Side-chain changes in a minibinder against RuvC

The target is the crossover junction endodeoxyribonuclease RuvC from Thiobacillus denitrificans: MRILGIDPGLRLTGFGLIEQTGQKLAYVASGVVKSGEGSLPARLGILFGGINEVIATYRPDTCAVEIVFVNVNPQSTLLLGQARGAAICAAVSNDLTVAEYTALQIKQAVVGHGKAAKTQVQEMVKRLLALPIAPTADAADALACAITHAHGSRLGAQSTAGYRLKGGRLV

The starting design is a 70-residue minibinder: RDRDSPEYFLVKQGGLFYEVNVPLPGIYFFHPISEEEFRELLAADDFEEVEDEAFADFDAEEIYVFRRRR

A model of the two together, with the target as the first chain:
Amino acid sequence: MRILGIDPGLRLTGFGLIEQTGQKLAYVASGVVKSGEGSLPARLGILFGGINEVIATYRPDTCAVEIVFVNVNPQSTLLLGQARGAAICAAVSNDLTVAEYTALQIKQAVVGHGKAAKTQVQEMVKRLLALPIAPTADAADALACAITHAHGSRLGAQSTAGYRLKGGRLV
Amino acid sequence: RDRDSPEYFLVKQGGLFYEVNVPLPGIYFFHPISEEEFRELLAADDFEEVEDEAFADFDAEEIYVFRRRR
């Protein structure tokens, strides 16, 4: 199973691809889409087109994206939401299922605790994927999201411990 | 297939080494590589050291960017 992880951002959207074969995880690719300095619609188009090209090139089976929450800066949250929406639309338009994970879930799945530093995430991604060196920060966050999804298929009972989603509703 | 990209870079940042291909404007594949592979790739083709705004967002006191000449 090939998993696309996405770390949304308007200026830089990170992506990472891994191959899951049984319990084994293998690195496939990673990188960033830079939206440039154009208008917001043009930048969203670049993010959509970039993720669409990544999907066309590597043909993942599913997509994992970080959940974002409203913070004290509503403007940056709104822009992040739009960038995230562009990336999700690219995945959905290519018939990928989309799973969503919080930063806490990602850190817990990759490092083993939710207060992990970025450098700890990068180092664990390197180790889990047997890379010669750590990926870039944005790429590492995207790969970490994909790894979380790979572990989530084994941790599905944990995510359903009190309720589960059916048709986009908590039940 | 990475080496057929319209733009192709080798990037060194401290002890980190990347093969970077840009198949379309704005899309950067950063492939982590060993120092040995970096040296082999750098020697195998014609590169120029550049100061490229595309890499300005990387926090680096010692980033070196080598672009393949056409």

All structures and outcomes here are computed predictions, not laboratory measurements. The binder's third strand pairs through backbone hydrogen bonds with the target strand running from Ser30 to Lys34. Around this pairing, the target presents a patch formed by Phe15, Val54 and Tyr58, a loop from Pro132 to Thr136, and the positive charge of Arg11. Each variant is made from and compared with the current lead, initially the starting design.

The first variant changes binder leucine 24, a loop residue resting against target Glu53, to glutamine. Predicted binding is essentially unchanged. Glutamine keeps the same contact, suggesting that this spot does not need a hydrophobic side chain. The lead keeps leucine.

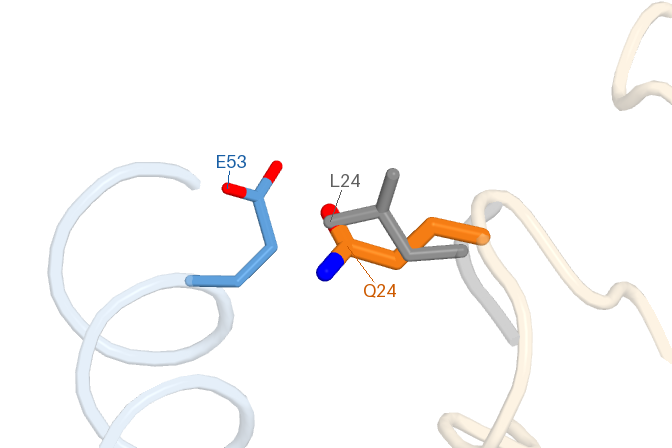
Leucine 24 to glutamine beside target Glu53, with the old side chain gray, the new one orange and target residues blue. The close-ups each come from a single predicted structure, whose polar contacts are dashed; the text counts only contacts that most of the models share.

Binder isoleucine 33, which only grazes target Pro132 and Ile133, is changed to aspartate. This is predicted to destabilize the complex severely, and no reliable pose emerges. Such light contacts hardly explain the loss, though a charge beside nonpolar residues may be costly.

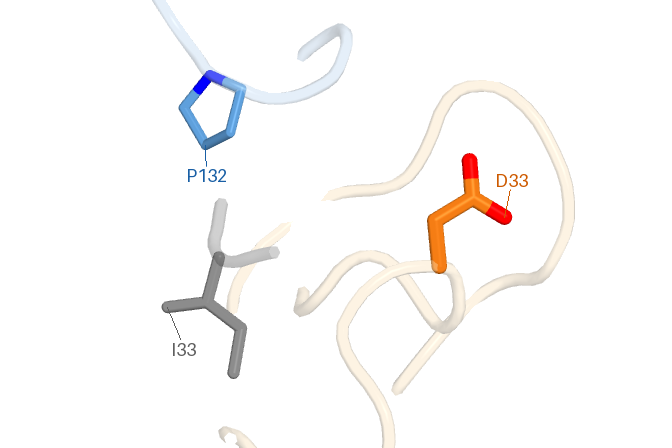
Isoleucine 33 to aspartate, laid onto the earlier design's pose, near target Pro132.

In the pairing strand, binder tyrosine 28 lies against target Val32 and Lys34. Changing it to leucine is computed to be favorable, and this variant becomes the current lead. Leucine keeps both contacts and the backbone hydrogen bond to Val32. Elsewhere, binder Glu53 and Asp57 gain contacts with target Lys34, while binder Ile27 loses target Phe15. The smaller side chain may let the binder's loop settle around the lysine.

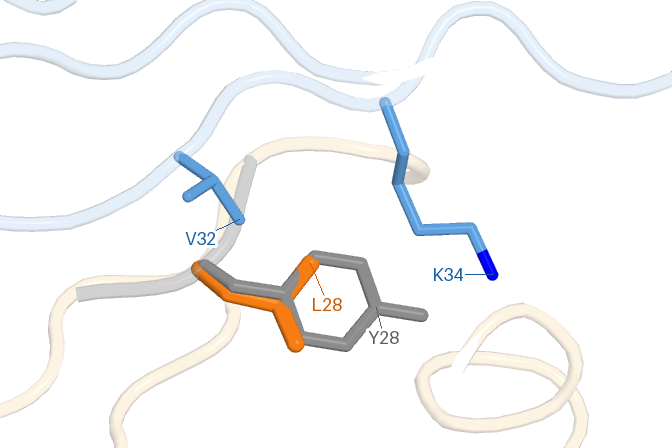
Tyrosine 28 to leucine, with target Val32 and Lys34.

Next door, binder phenylalanine 29 sits on target Phe15, Val54 and Tyr58. With glutamine there, the design is expected to be a much weaker binder. It cannot be placed with confidence, probably because a polar amide is a poor partner for this hydrophobic patch.

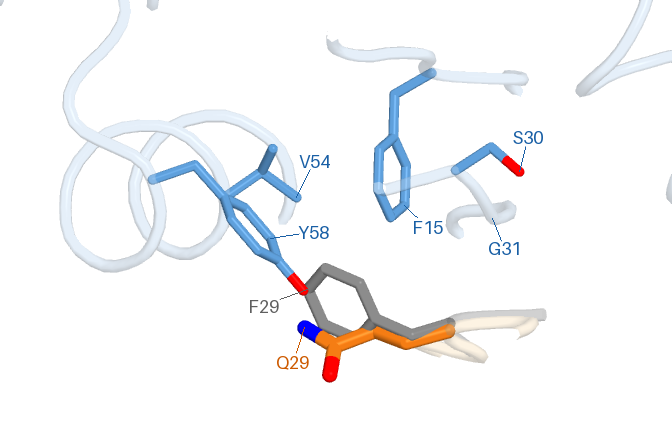
Phenylalanine 29 to glutamine, with target Phe15, Val54 and Tyr58.

Binder phenylalanine 30 touches target Thr136 and makes backbone hydrogen bonds to target Tyr27 and Ser30. A change to asparagine is predicted to diminish binding and leaves the pose uncertain. Asparagine could make the same backbone bonds, so the missing ring is the likelier cause.

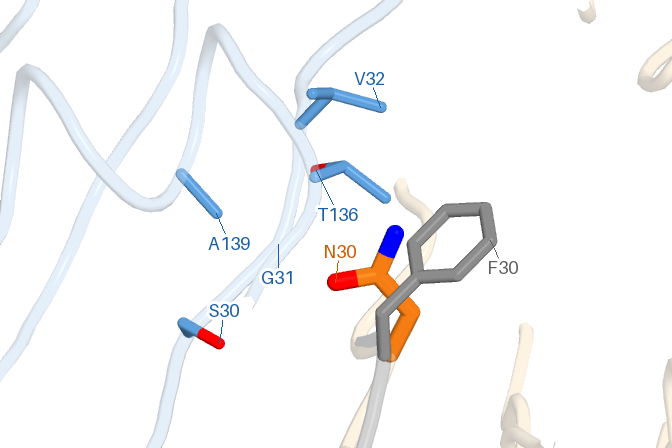
Phenylalanine 30 to asparagine, with target Ser30, Val32 and Thr136.

On the binder's second strand, leucine 16, which leans on target Ile133, is changed to valine. The result is computed to be unfavorable, with no dependable pose. Valine may be too short to reach the target loop.

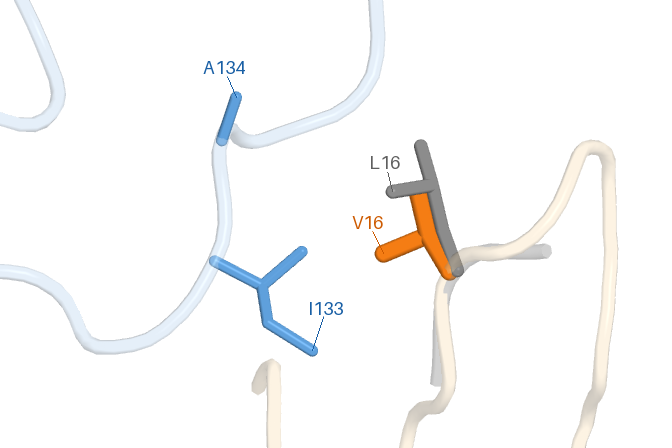
Leucine 16 to valine, with target Ile133 and Ala134.

Binder phenylalanine 17 just brushes target Ile133. Changing it to tyrosine is predicted to destabilize the complex, and the binder's placement becomes unclear. That marginal contact does not explain why an added hydroxyl should matter.

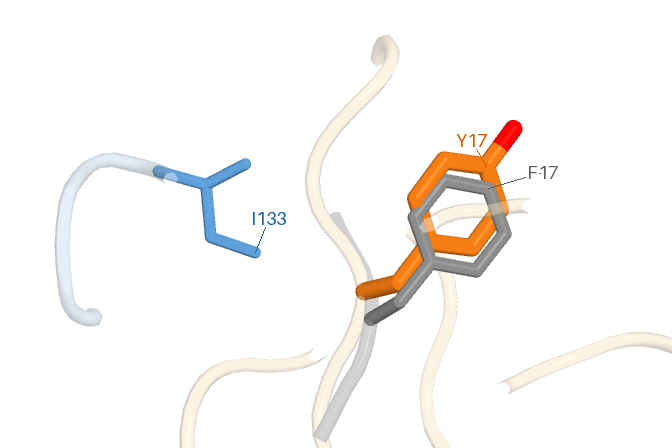
Phenylalanine 17 to tyrosine, near target Ile133.

Another variant changes binder leucine 16, still against target Ile133, to arginine. It is predicted to boost binding and takes over as the current lead. Arginine keeps the Ile133 contact and adds a hydrogen bond to the backbone of target Pro135. Taken with valine, this suggests that reach matters: arginine's long aliphatic stem can stand in for leucine while its tip finds a carbonyl.

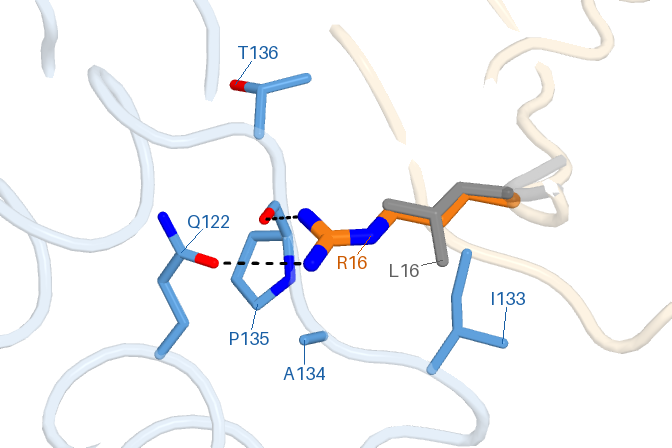
Leucine 16 to arginine, with target Gln122 and Ile133 through Thr136.

Three binder changes then come together: isoleucine 27 to tryptophan, histidine 31 to tryptophan and proline 32 to tyrosine. On the target, the isoleucine touches Gly50 and Glu53, the histidine Ala29, and the proline Tyr27, Ile133 and Pro135. The combination is computed to be highly unfavorable and yields no trustworthy pose. Three bulkier side chains may crowd the pairing strand, but none can be blamed individually.

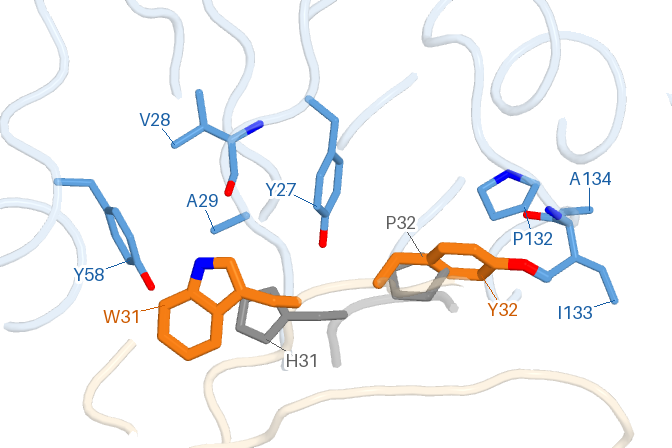
Proline 32 to tyrosine and histidine 31 to tryptophan, with target Tyr27, Ala29 and Ile133.

Binder histidine 31, in contact with target Ala29, is now changed on its own to phenylalanine. This variant is expected to be a stronger binder and becomes the current lead. The new ring covers target Tyr27 as well as Ala29, although binder Asp57 loses a backbone hydrogen bond to target Arg11. A larger, less polar ring probably suits this surface better.

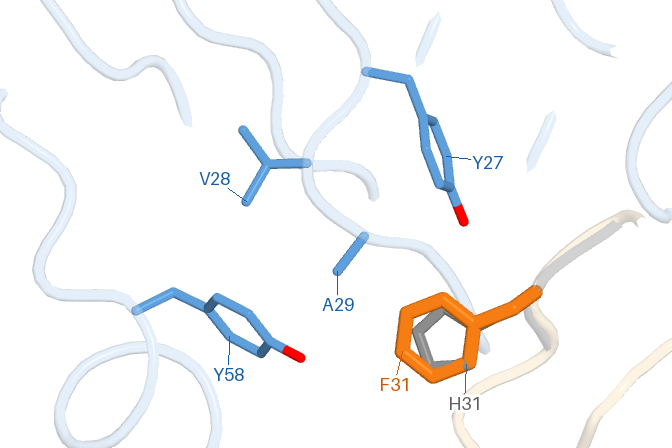
Histidine 31 to phenylalanine, with target Tyr27, Ala29 and Tyr58.

In the binder's loops, one variant changes glycine 14 to aspartate, leucine 24 to serine and phenylalanine 58 to leucine. Gly14 has no consistent target contact, Leu24 touches target Glu53, and Phe58 touches target Leu12, Val32 and Lys34. Together they are predicted to stabilize the complex, and all three are carried forward. Asp14 also lacks a steady partner, Ser24 hydrogen bonds to target Glu53, and Leu58 retains only Lys34.

The loop around Leu58 also trades contacts. Binder Asp57 gives up salt bridges to target Arg11 and Lys34, while binder Asp59 forms one with Arg11, and the backbones of binder Ala56 and Asp57 bond to Lys34 and Arg11, respectively. These polar contacts may account for the gain, but no single change can be credited.

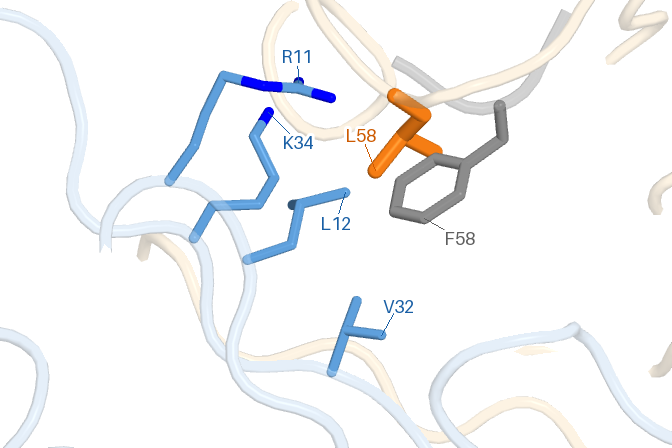
Phenylalanine 58 to leucine, with target Arg11, Leu12, Val32 and Lys34.

The next variant changes binder leucine 28 to tyrosine, phenylalanine 29 to leucine and phenylalanine 31 to histidine. In the current lead, Leu28 touches target Val32 and Lys34, Phe29 the hydrophobic patch, and Phe31 target Tyr27 and Ala29. The set is predicted to diminish binding sharply. Tyr28 keeps its position's contacts, but Leu29 reaches only target Phe15, His31 scarcely meets Tyr27, and binder Ala56 and Leu58 let go of Lys34. Undoing two favorable changes and shrinking residue 29 could all contribute.

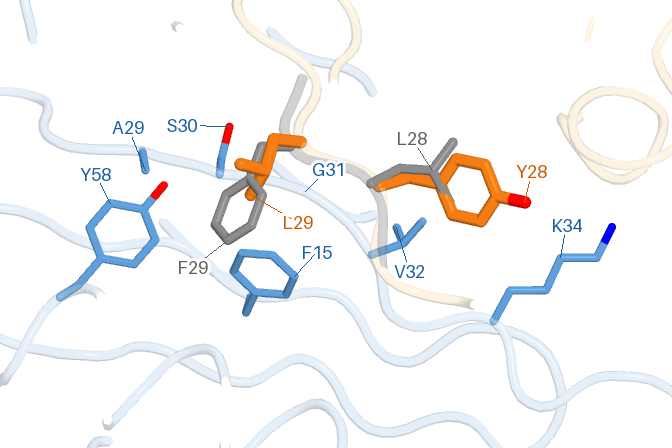
Leucine 28 to tyrosine and phenylalanine 29 to leucine, with target Phe15, Val32, Lys34 and Tyr58.

Binder phenylalanine 31, spanning target Tyr27 and Ala29, is changed to valine. A far weaker binder is expected. Valine loses Ala29 and only skims Tyr27, so hydrophobicity without the ring's reach seems insufficient.

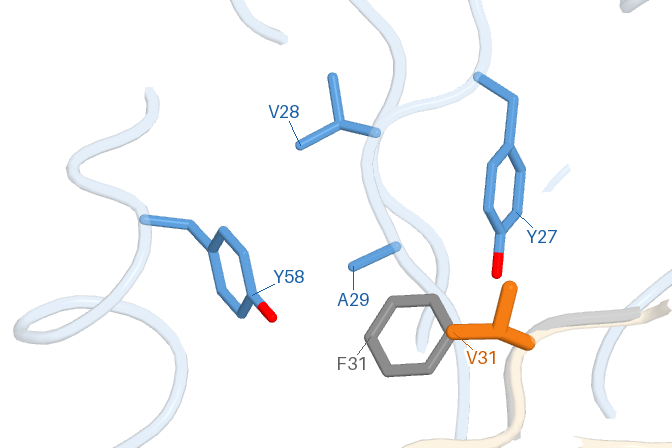
Phenylalanine 31 to valine, with target Tyr27, Ala29 and Tyr58.

Binder glycine 26 shares a backbone hydrogen bond with target Lys34. Changing it to glutamate is computed to be roughly neutral, and the lead keeps glycine. The backbone bond survives and the side chain meets target Ile46, but binder Ser24 loses its bond to target Glu53, perhaps cancelling any gain.

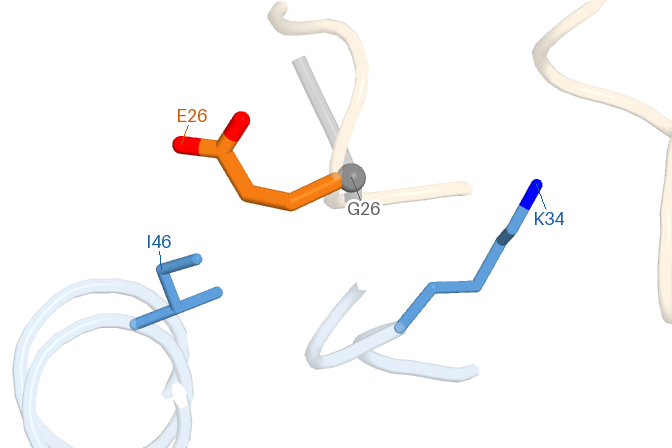
Glycine 26 to glutamate, with target Lys34 and Ile46.

Binder aspartate 46, a loop residue with no lasting target contact, is changed to glutamate. Predicted binding stays about level, and the change is not kept. Glutamate has the same charge and likewise stays off the target, which probably explains the indifference.

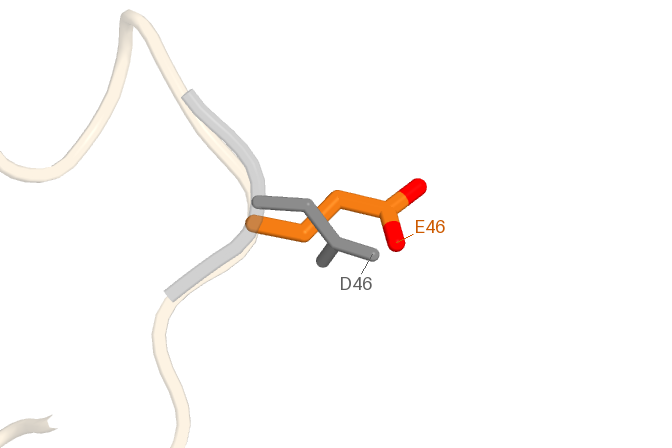
Aspartate 46 to glutamate, with no target residue close enough to draw.

Binder phenylalanine 29, seated on target Phe15, Val54 and Tyr58, is changed to proline. This is predicted to destabilize the complex. Proline makes only glancing contacts, binder Phe30 loses a backbone hydrogen bond to target Ser30, and binder Phe31 loses target Ala29. Proline likely both uncovers the patch and distorts the strand.

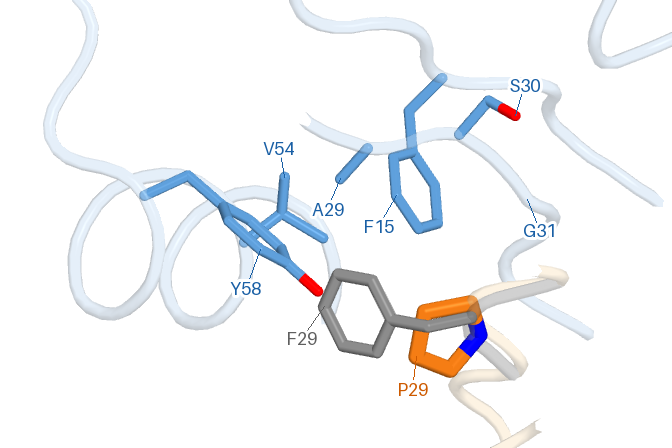
Phenylalanine 29 to proline, with target Phe15, Ser30, Val54 and Tyr58.

The best design overall carries Asp14, Arg16, Ser24, Leu28, Phe31 and Leu58, and is expected to be a much stronger binder than the starting design. Its sequence is: RDRDSPEYFLVKQDGRFYEVNVPSPGILFFFPISEEEFRELLAADDFEEVEDEAFADLDAEEIYVFRRRR

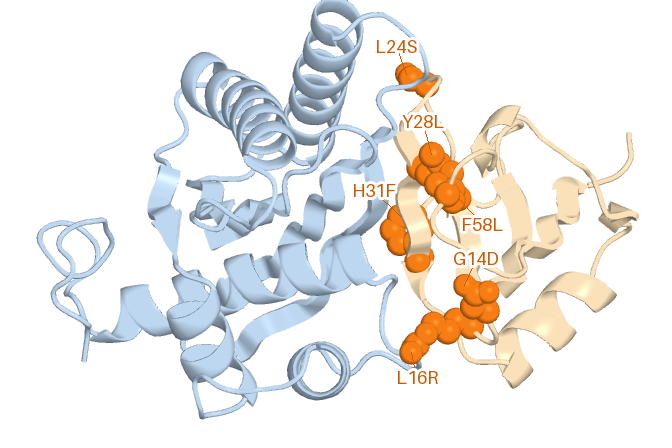
The final complex, with the target pale blue, the binder pale orange and side chains that differ from the start as orange spheres.

Against this target, the predictions favor a binder strand that pairs with target Ser30 through Lys34 and carries well-fitted nonpolar side chains. Binder Phe29 covers target Phe15, Val54 and Tyr58, and binder Phe31 covers target Tyr27 and Ala29. Phenylalanine is also preferred to asparagine at binder position 30, and leucine to tyrosine at 28. Binder position 16 favors a long side chain, best of those tried an arginine that lies along target Ile133 and bonds to that loop's backbone, at Ala134 in the final model. The binder's loops accept polar residues at 24 and 26, and around 53 to 59 they offer backbone carbonyls to target Lys34 and a carboxylate to target Arg11.

The predictions argue against smaller or polar replacements at binder positions 29 to 31, proline at 29, valine at 16, tyrosine at 17, aspartate at 33, and loading 27, 31 and 32 with bulky aromatics all at once.